Fitting a helical minibinder to the kinase BtrW

A site that mixes oily side chains with acidic ones poses a chemical problem: a binder must shield the first from water without leaving the second buried and unpaired. The serine/threonine-protein kinase BtrW from Tropicibacter offers such a site to a two-helix minibinder. The structures are models, and each effect on binding comes from a calculation on the interface rather than from an experiment.

Target sequence, possibly one domain of the protein: MKAEQHGDGSITIRCVLSSTAEDVRAALAGINDLLIKHGRPPGLGDMWELALAEVLNNVVEHAYRDRSDGEIRVDLKFADSCLRARIVDFGAPMPGGVPPCGKMADLDVPTEDLPEGGFGWFLIRSLANRLTYHQCDGANHLTLEIPLQCEDNSA

Starting binder: GSRREESEEYREELIEVFEEFIRQAEIIIGRIERKSDPKSSRSRRRKERLEYYIRIMRRMLRSLRRQ

Backbone model:
């Protein structure tokens, strides 16, 4: 995992992780530590963590399913007001070629009929300003923008 | 609308999203806990993930509501 701070104050972070829940948690913790090291404590910073956690967990569970050695590439740019993130995986593409609809599940059904997906996409779509997805050459590319601040005092 | 008004609306929307997420997640967690299959690693991981998200969202809600 490597971070670079640029002249405009932005921080880029690049990492590669395996398709396990443990590696997702470790990556998120490492990103937090690098942001603190470079003097960027989170304002609304927990929003990026929630969104990335759910995106990465969806890659683990749906693109790679039973595989624990799948590769996930993460490219992040933390700017003043937003995070731009690109996640690349080489697992199964999303059905229908688009991210799922972001509606909450109907909970008036028996527990065994509760949907196991879609709940996280409701969260991701609620947090992200922009969400794009495409498949190219056996790779899935997911790009999103997450607000970092809600300041009313900016010029 | 001004930037202040837009920021306040966005903050209020986040509060509503987090409250609804927590409400639904707690229902799902309760249903998992009442099932008689404590050995399911999938159900345990789902519960642990939801508990982690709820913890973060409650911290953010506390901050958002103090504005």
């Amino acid at each position: 995992m490597k971070a670079e701070q640029h002249g405009d104050g932005s921080i880029t972070i690049r990492c590669v992780l395996s398709s396990t829940a443990e590696d997702v948690r470790a990556a998120l913790a490492g990103i937090n530590d690098l942001l603190i090291k470079h003097g960027r404590p989170p304002g609304l910073g927990d929003m990026w963590e929630l969104a990335l956690a759910e995106v990465l967990n969806n890659v683990v569970e749906h693109a790679y399913r039973d595989r624990s050695d799948g590769e996930i590439r993460v490219d992040l740019k933390f700017a003043d007001s937003c995070l731009r993130a690109r996640i690349v995986d080489f697992g199964a593409p999303m059905p229908g070629g688009v991210p799922p609809c972001g509606k909450m599940a109907d909970l008036d059904v028996p527990t065994e009929d509760l949907p196991e997906g879609g709940f996280g996409w409701f969260l991701i779509r609620s947090l992200a300003n922009r969400l794009t997805y495409h498949q190219c050459d056996g790779a899935n590319h997911l790009t999103l923008e997450i607000p970092l601040q809600c300041e009313d005092n900016s010029a | 609308g001004s930037r202040r008004e837009e920021s306040e609306e966005y903050r209020e929307e986040l509060i509503e999203v987090f409250e609804e997420f927590i409400r639904q997640a707690e229902i799902i967690i309760g249903r998992i806990e009442r099932k008689s299959d404590p050995k399911s690693s999938r159900s345990r991981r789902r519960k642990e993930r939801l508990e982690y998200y709820i913890r973060i969202m409650r911290r953010m809600l506390r901050s958002l509501r103090r504005q």

Each trial alters the parent sequence, the best design so far, and is compared with it. Residues belong to the binder unless marked as the target's.

1. Q: Leu14 and Phe18, on the first helix, rest against target Met47, Leu50 and Leu127. Lys35 meets target Thr111, and Leu64 has no steady partner. What does L14Y+F18Y+K35E+L64A do? A: It is predicted to weaken binding, and no reliable pose emerges. Two tyrosine hydroxyls may be hard to accommodate on this oily patch.

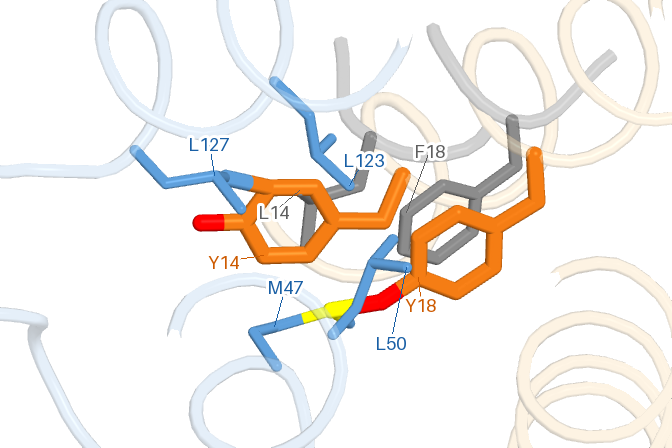
L14Y and F18Y near target Met47, Leu50 and Leu127, with old side chains gray, new ones orange and target residues blue. The close-ups each come from a single predicted structure, whose polar contacts are dashed; the text follows the consensus of the predictions, so the two can differ.

2. Q: Gln24 touches target Met104, Leu107 and Phe119, Ala25 touches that same ring, Lys35 meets target Thr111, and Arg42 pairs with target Glu116. How does Q24N+A25R+K35A+R42M fare? A: The variant is a poorer predicted binder, with uncertain placement. Arginine may not fit where alanine sat.

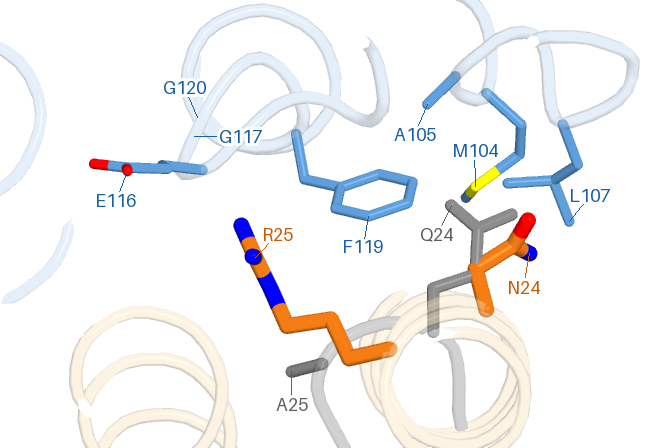
Q24N and A25R near target Met104, Leu107 and Phe119.

3. Q: Val17 lies against target Ser126, and Arg42 forms a salt bridge with target Glu116. What follows from V17A+R42N? A: Binding is predicted to weaken, and the pose is unresolved. Both side chains shorten, so either contact could be lost.

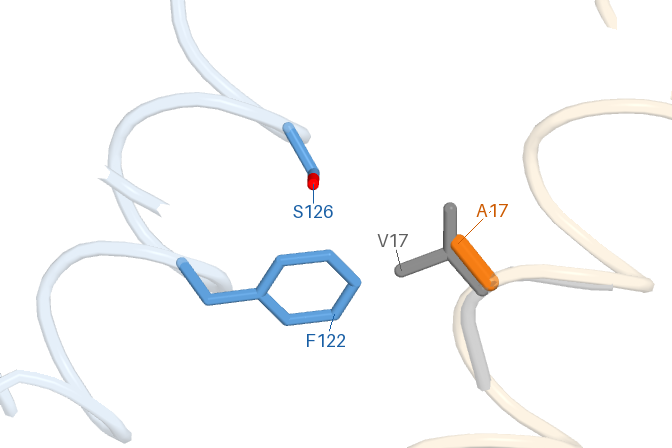
V17A laid onto the parent's pose, near target Phe122 and Ser126.

4. Q: Gln24, Arg31 and Arg46 engage the target loop from Met104 to Glu116, the arginines hydrogen-bonding to its backbone. Met60 covers target Asp46 and Met47. What about Q24E+R31Y+R46H+M60L? A: This is a poorer predicted binder that finds no dependable orientation. The more negative charge may suit an acidic site badly.

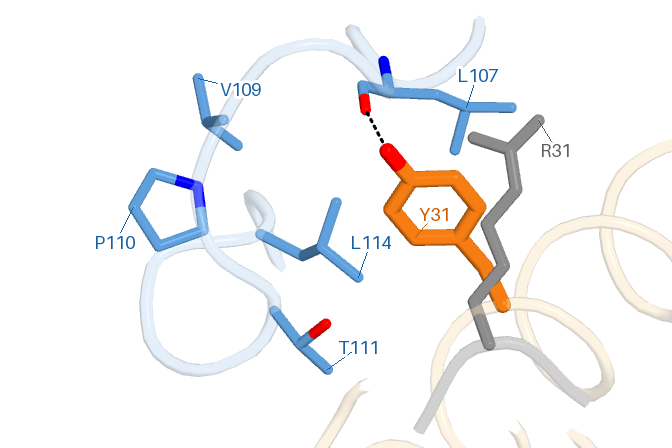
R31Y near target Leu107, Val109, Thr111 and Leu114.

5. Q: Ile28 grazes target Leu114. On the second helix, Tyr53 touches target Leu50 and hydrogen-bonds to target Glu54 and Asn57, Ile56 meets target Glu49 and Leu50, and Met60 covers target Asp46 and Met47. What does I28L+Y53T+I56L+M60S bring? A: A far better predicted binder, which becomes the parent sequence. Leu28 contacts target Leu114 and Phe119, Thr53 keeps the bond to target Glu54, Leu56 rests on target Leu50, and Ser60 bonds to the backbone of target Gly45. Arg49 gains a hydrogen bond to target Asn58. Smaller side chains at 53 and 60 may let the helix seat better, though no substitution is isolated.

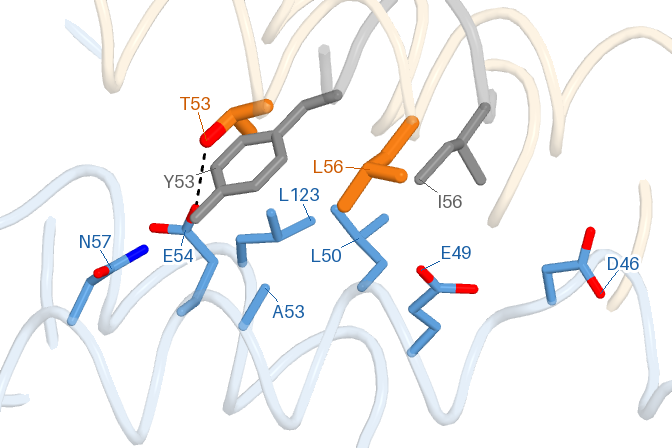
Y53T and I56L near target Glu49, Leu50, Glu54 and Asn57.

6. Q: Phe21 sits against target Phe119 and Leu123. Arg49 forms salt bridges with target Glu54 and Glu61 and a hydrogen bond with target Asn58. How does F21L+R49E compare? A: It is predicted to weaken binding greatly. Leu21 keeps both oily partners and adds others, but Glu49 lies close to target Glu61. Trading attraction for repulsion is the likelier cause.

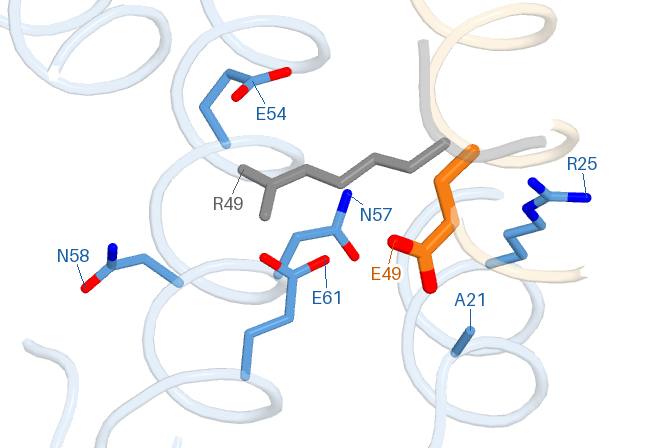
R49E near target Glu54, Asn57, Asn58 and Glu61.

7. Q: Arg31 now bonds to the backbone of target Thr111, while Arg59 pairs with target Glu49. Where does R31A+R59K lead? A: To a better predicted binder, so both substitutions are carried forward. Ala31 only skims the loop, while Lys59 keeps the salt bridge and also touches target Asp46. Thr53 and Ser63 gain contacts with target Glu54 and Gly45, respectively, suggesting a snugger second helix.

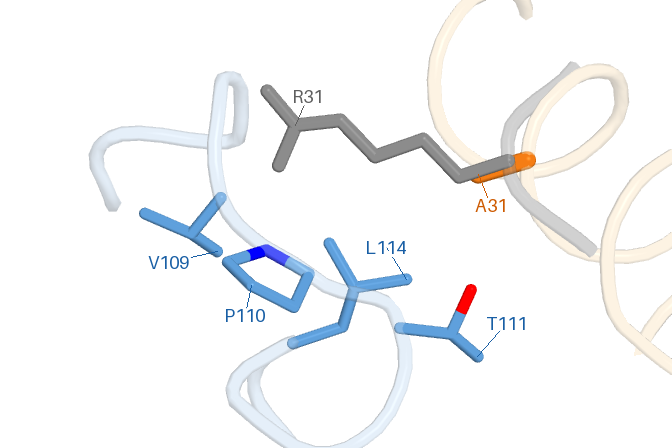
R31A near target Thr111 and Leu114.

8. Q: Leu14 touches target Met47, and Tyr52 lies across target Arg25 and Ala53. What is the effect of L14I+Y52S? A: Predicted binding weakens. Ile14 retains its contact, but Ser52 has no steady partner, so the missing ring probably matters.

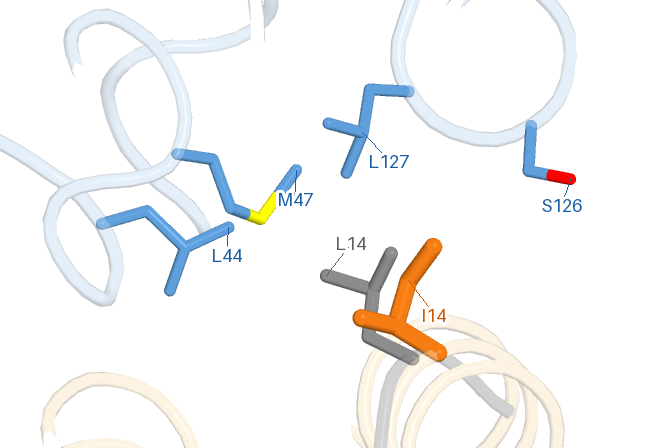
L14I near target Leu44, Met47 and Leu127.

9. Q: Glu48 makes no lasting contact, while Arg49 links target Glu54, Asn58 and Glu61. What happens with E48S+R49L? A: The result is a much poorer predicted binder with no trustworthy pose. Leucine cannot form salt bridges, which suggests, with trial 6, that the positive charge is needed.

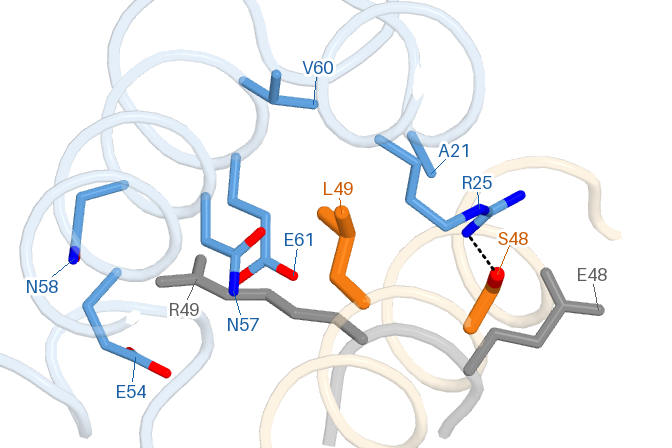
R49L and E48S near target Glu54, Asn58 and Glu61.

10. Q: Lys35 meets target Thr111, Arg42 is now unpartnered, Met57 touches target Leu50 and Leu123, and Ser63 faces target Gly45. How does K35W+R42N+M57Y+S63Y do? A: It is predicted to weaken binding sharply, and the binder cannot be placed with confidence. Three new aromatic side chains may crowd the interface.

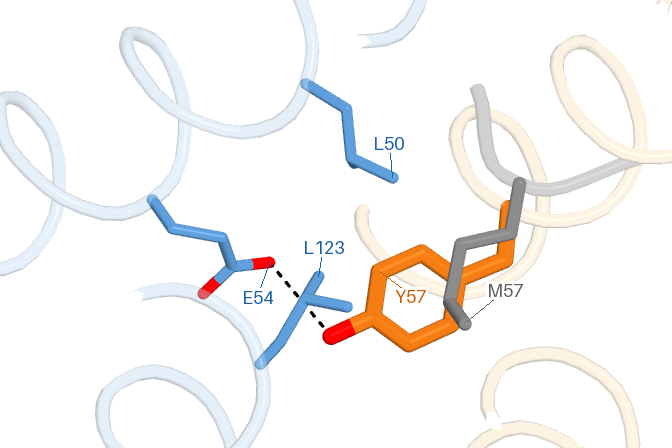
M57Y near target Leu50, Glu54 and Leu123.

11. Q: Met57 lies between target Leu50 and Leu123, and Ser60 bonds to the backbone of target Gly45. What comes of M57F+S60T? A: A far poorer predicted binder, its pose in doubt. As in trial 10, a rigid ring may not fit where flexible methionine does, though threonine's extra methyl could also interfere.

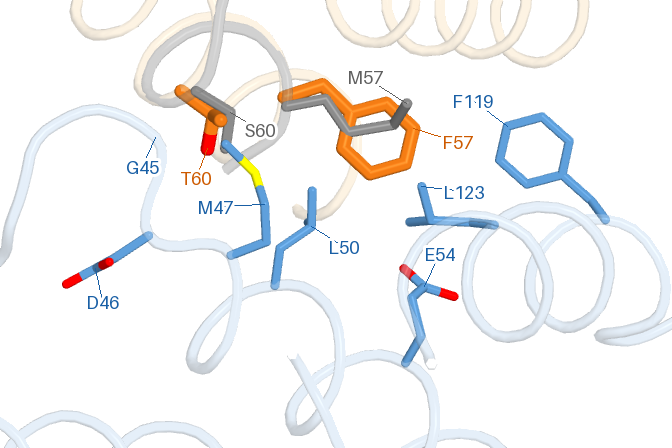
M57F and S60T near target Gly45, Leu50 and Leu123.

12. Q: Ser7 touches target Cys150, Val17 brushes target Ser126, Arg45 pairs with target Asp66, and Leu56 rests on target Glu49 and Leu50. What does S7N+V17S+R45H+L56F yield? A: Binding is predicted to weaken greatly, with no settled pose. A lost salt bridge and excess bulk at 56 are both plausible causes.

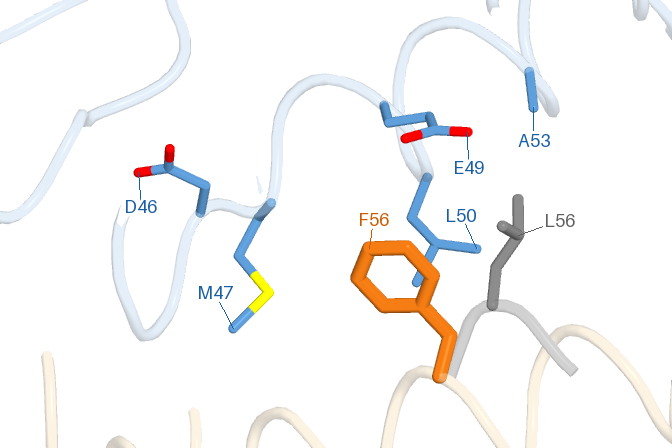
L56F near target Glu49, Leu50 and Ala53.

13. Q: Phe21 contacts target Met104, Phe119 and Leu123. Ile27 and Leu28 touch target Leu107, and Arg46 binds target Pro115 and Glu116. How does F21L+I27V+L28Y+R46I fare? A: It is a poorer predicted binder. Tyr28 contacts the loop broadly and bonds to the backbone of target Pro115, but Leu21 touches only target Phe119 and Phe122, Val27 nearly loses contact, and Ile46 has no steady partner. These losses seem to outweigh the gain.

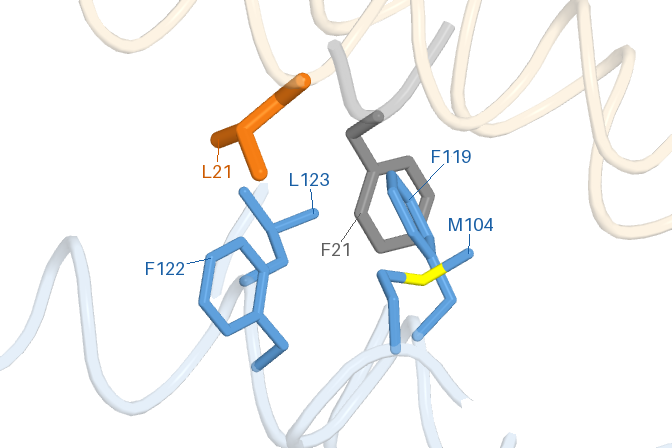
F21L near target Met104, Phe119, Phe122 and Leu123.

14. Q: Phe21 and Ala25 flank target Phe119, Thr53 bonds to target Glu54, and Ser63 faces target Gly45. What about F21Y+A25V+T53R+S63A? A: The set is predicted to weaken binding severely, leaving the orientation unclear. Three side chains grow, perhaps beyond the room available.

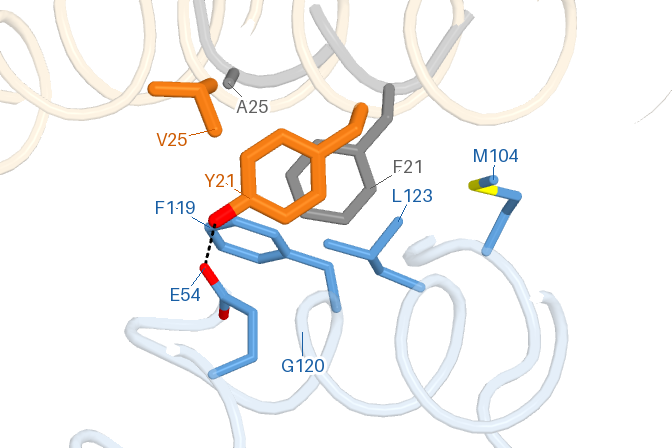
F21Y and A25V near target Met104, Phe119 and Leu123.

15. Q: Arg11 grazes target Cys150, and Phe18 touches target Leu50, Leu123 and Leu127. What does R11N+F18Y do? A: It gives a poorer predicted binder. Asn11 has no steady contact, Tyr18 loses target Leu123, and Ser60 loses its hydrogen bond. As in trial 1, a hydroxyl among leucines may be unwelcome.

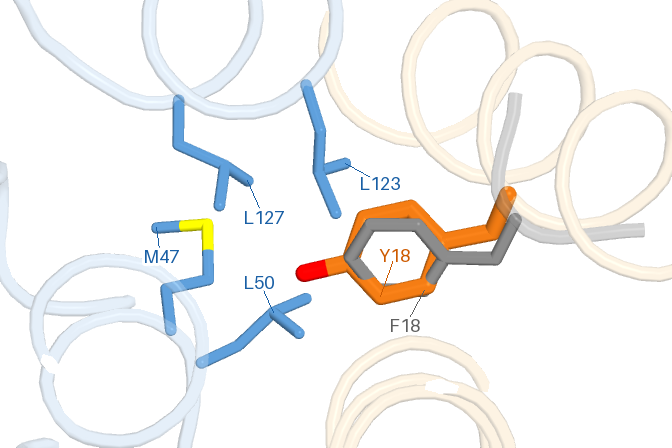
F18Y near target Leu50, Leu123 and Leu127.

16. Q: Phe18 sits among those same leucines, and Gln24 touches target Met104, Leu107 and Phe119. How does F18L+Q24T compare? A: It is predicted to strengthen binding and becomes the parent sequence. Leu18 only brushes target Met47 and Leu50, while Thr24 meets target Met104, Ala105 and Phe119, and Leu28 regains that ring. Less bulk may help the first helix settle, but the contacts do not clearly explain the gain.

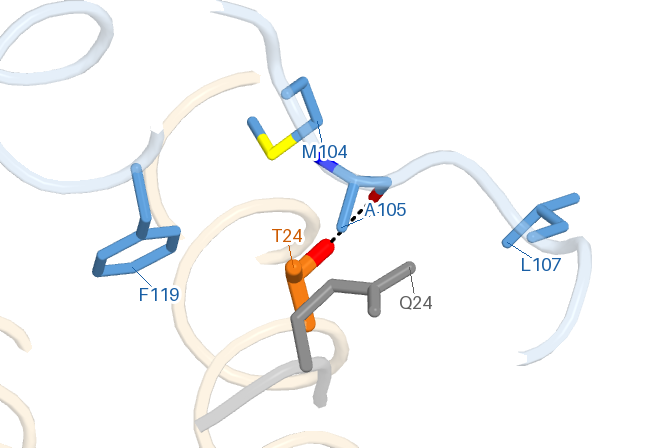
Q24T near target Met104, Ala105, Leu107 and Phe119.

17. Q: Glu6 lies near the like-charged target Asp152, Leu14 touches target Leu44 and Met47, Val17 skims target Ser126, and Leu50 meets target Phe119. What follows from E6L+L14M+V17A+L50W? A: A poorer predicted binder. Trp50 adds a hydrogen bond to target Glu116, and Met14 swaps target Leu44 for Leu127, but the pose shifts, and Ser7 and Tyr10 lose their contacts. The large ring may displace the binder.

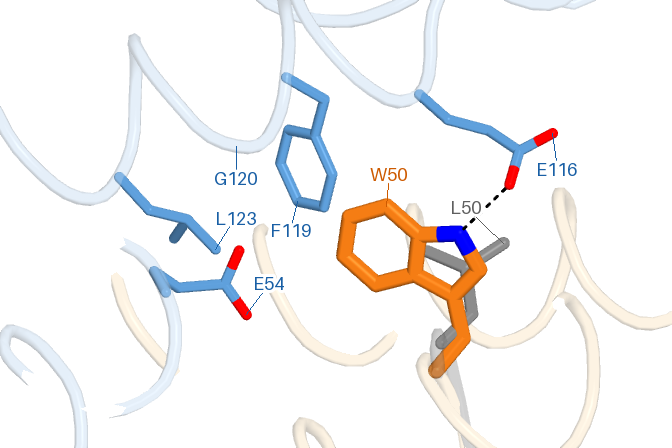
L50W near target Glu116, Phe119 and Leu123.

The best design comes from trial 16 and carries F18L+Q24T+I28L+R31A+Y53T+I56L+R59K+M60S. It is a far better predicted binder than the start, with a confidently modelled interface.

Final binder: GSRREESEEYREELIEVLEEFIRTAEILIGAIERKSDPKSSRSRRRKERLEYTIRLMRKSLRSLRRQ

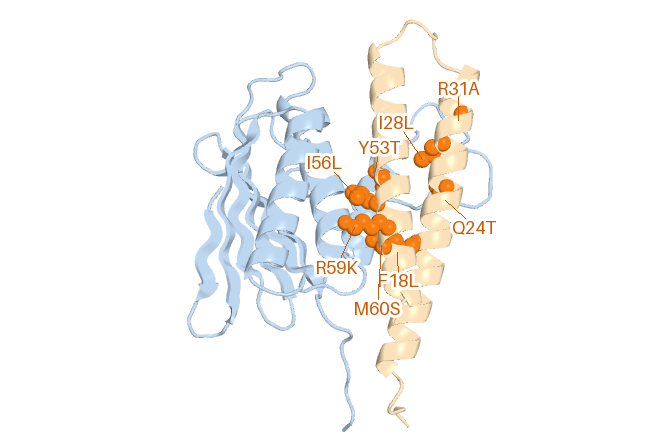
The final complex, with the target pale blue, the binder pale orange and side chains that differ from the start as orange spheres.

What does this target want? Substitutions always came in groups, so the lessons are inferences. The predictions favor Arg49 between target Glu54 and Glu61, with further positive charges at 45, 46 and 59 facing target Asp66, Glu116 and Glu49. Around target Phe119 they favor Phe21, compact Thr24 and Ala25, and leucines at 28 and 50. Leu14 covers target Leu44 and Met47, Leu56 and Met57 cover target Leu50, and Tyr52 lies across target Arg25 and Ala53. Small hydroxyl side chains suit 53 and 60, where they bond to target Glu54 and the backbone of target Gly45.

The predictions argue against an acidic or oily residue at 49, tyrosine at 18, anything larger than alanine at 25, and aromatic rings at 50, 56 or 57. Overall, they favor modest side chains that let both helices lie close, with long basic ones reaching the target's acids.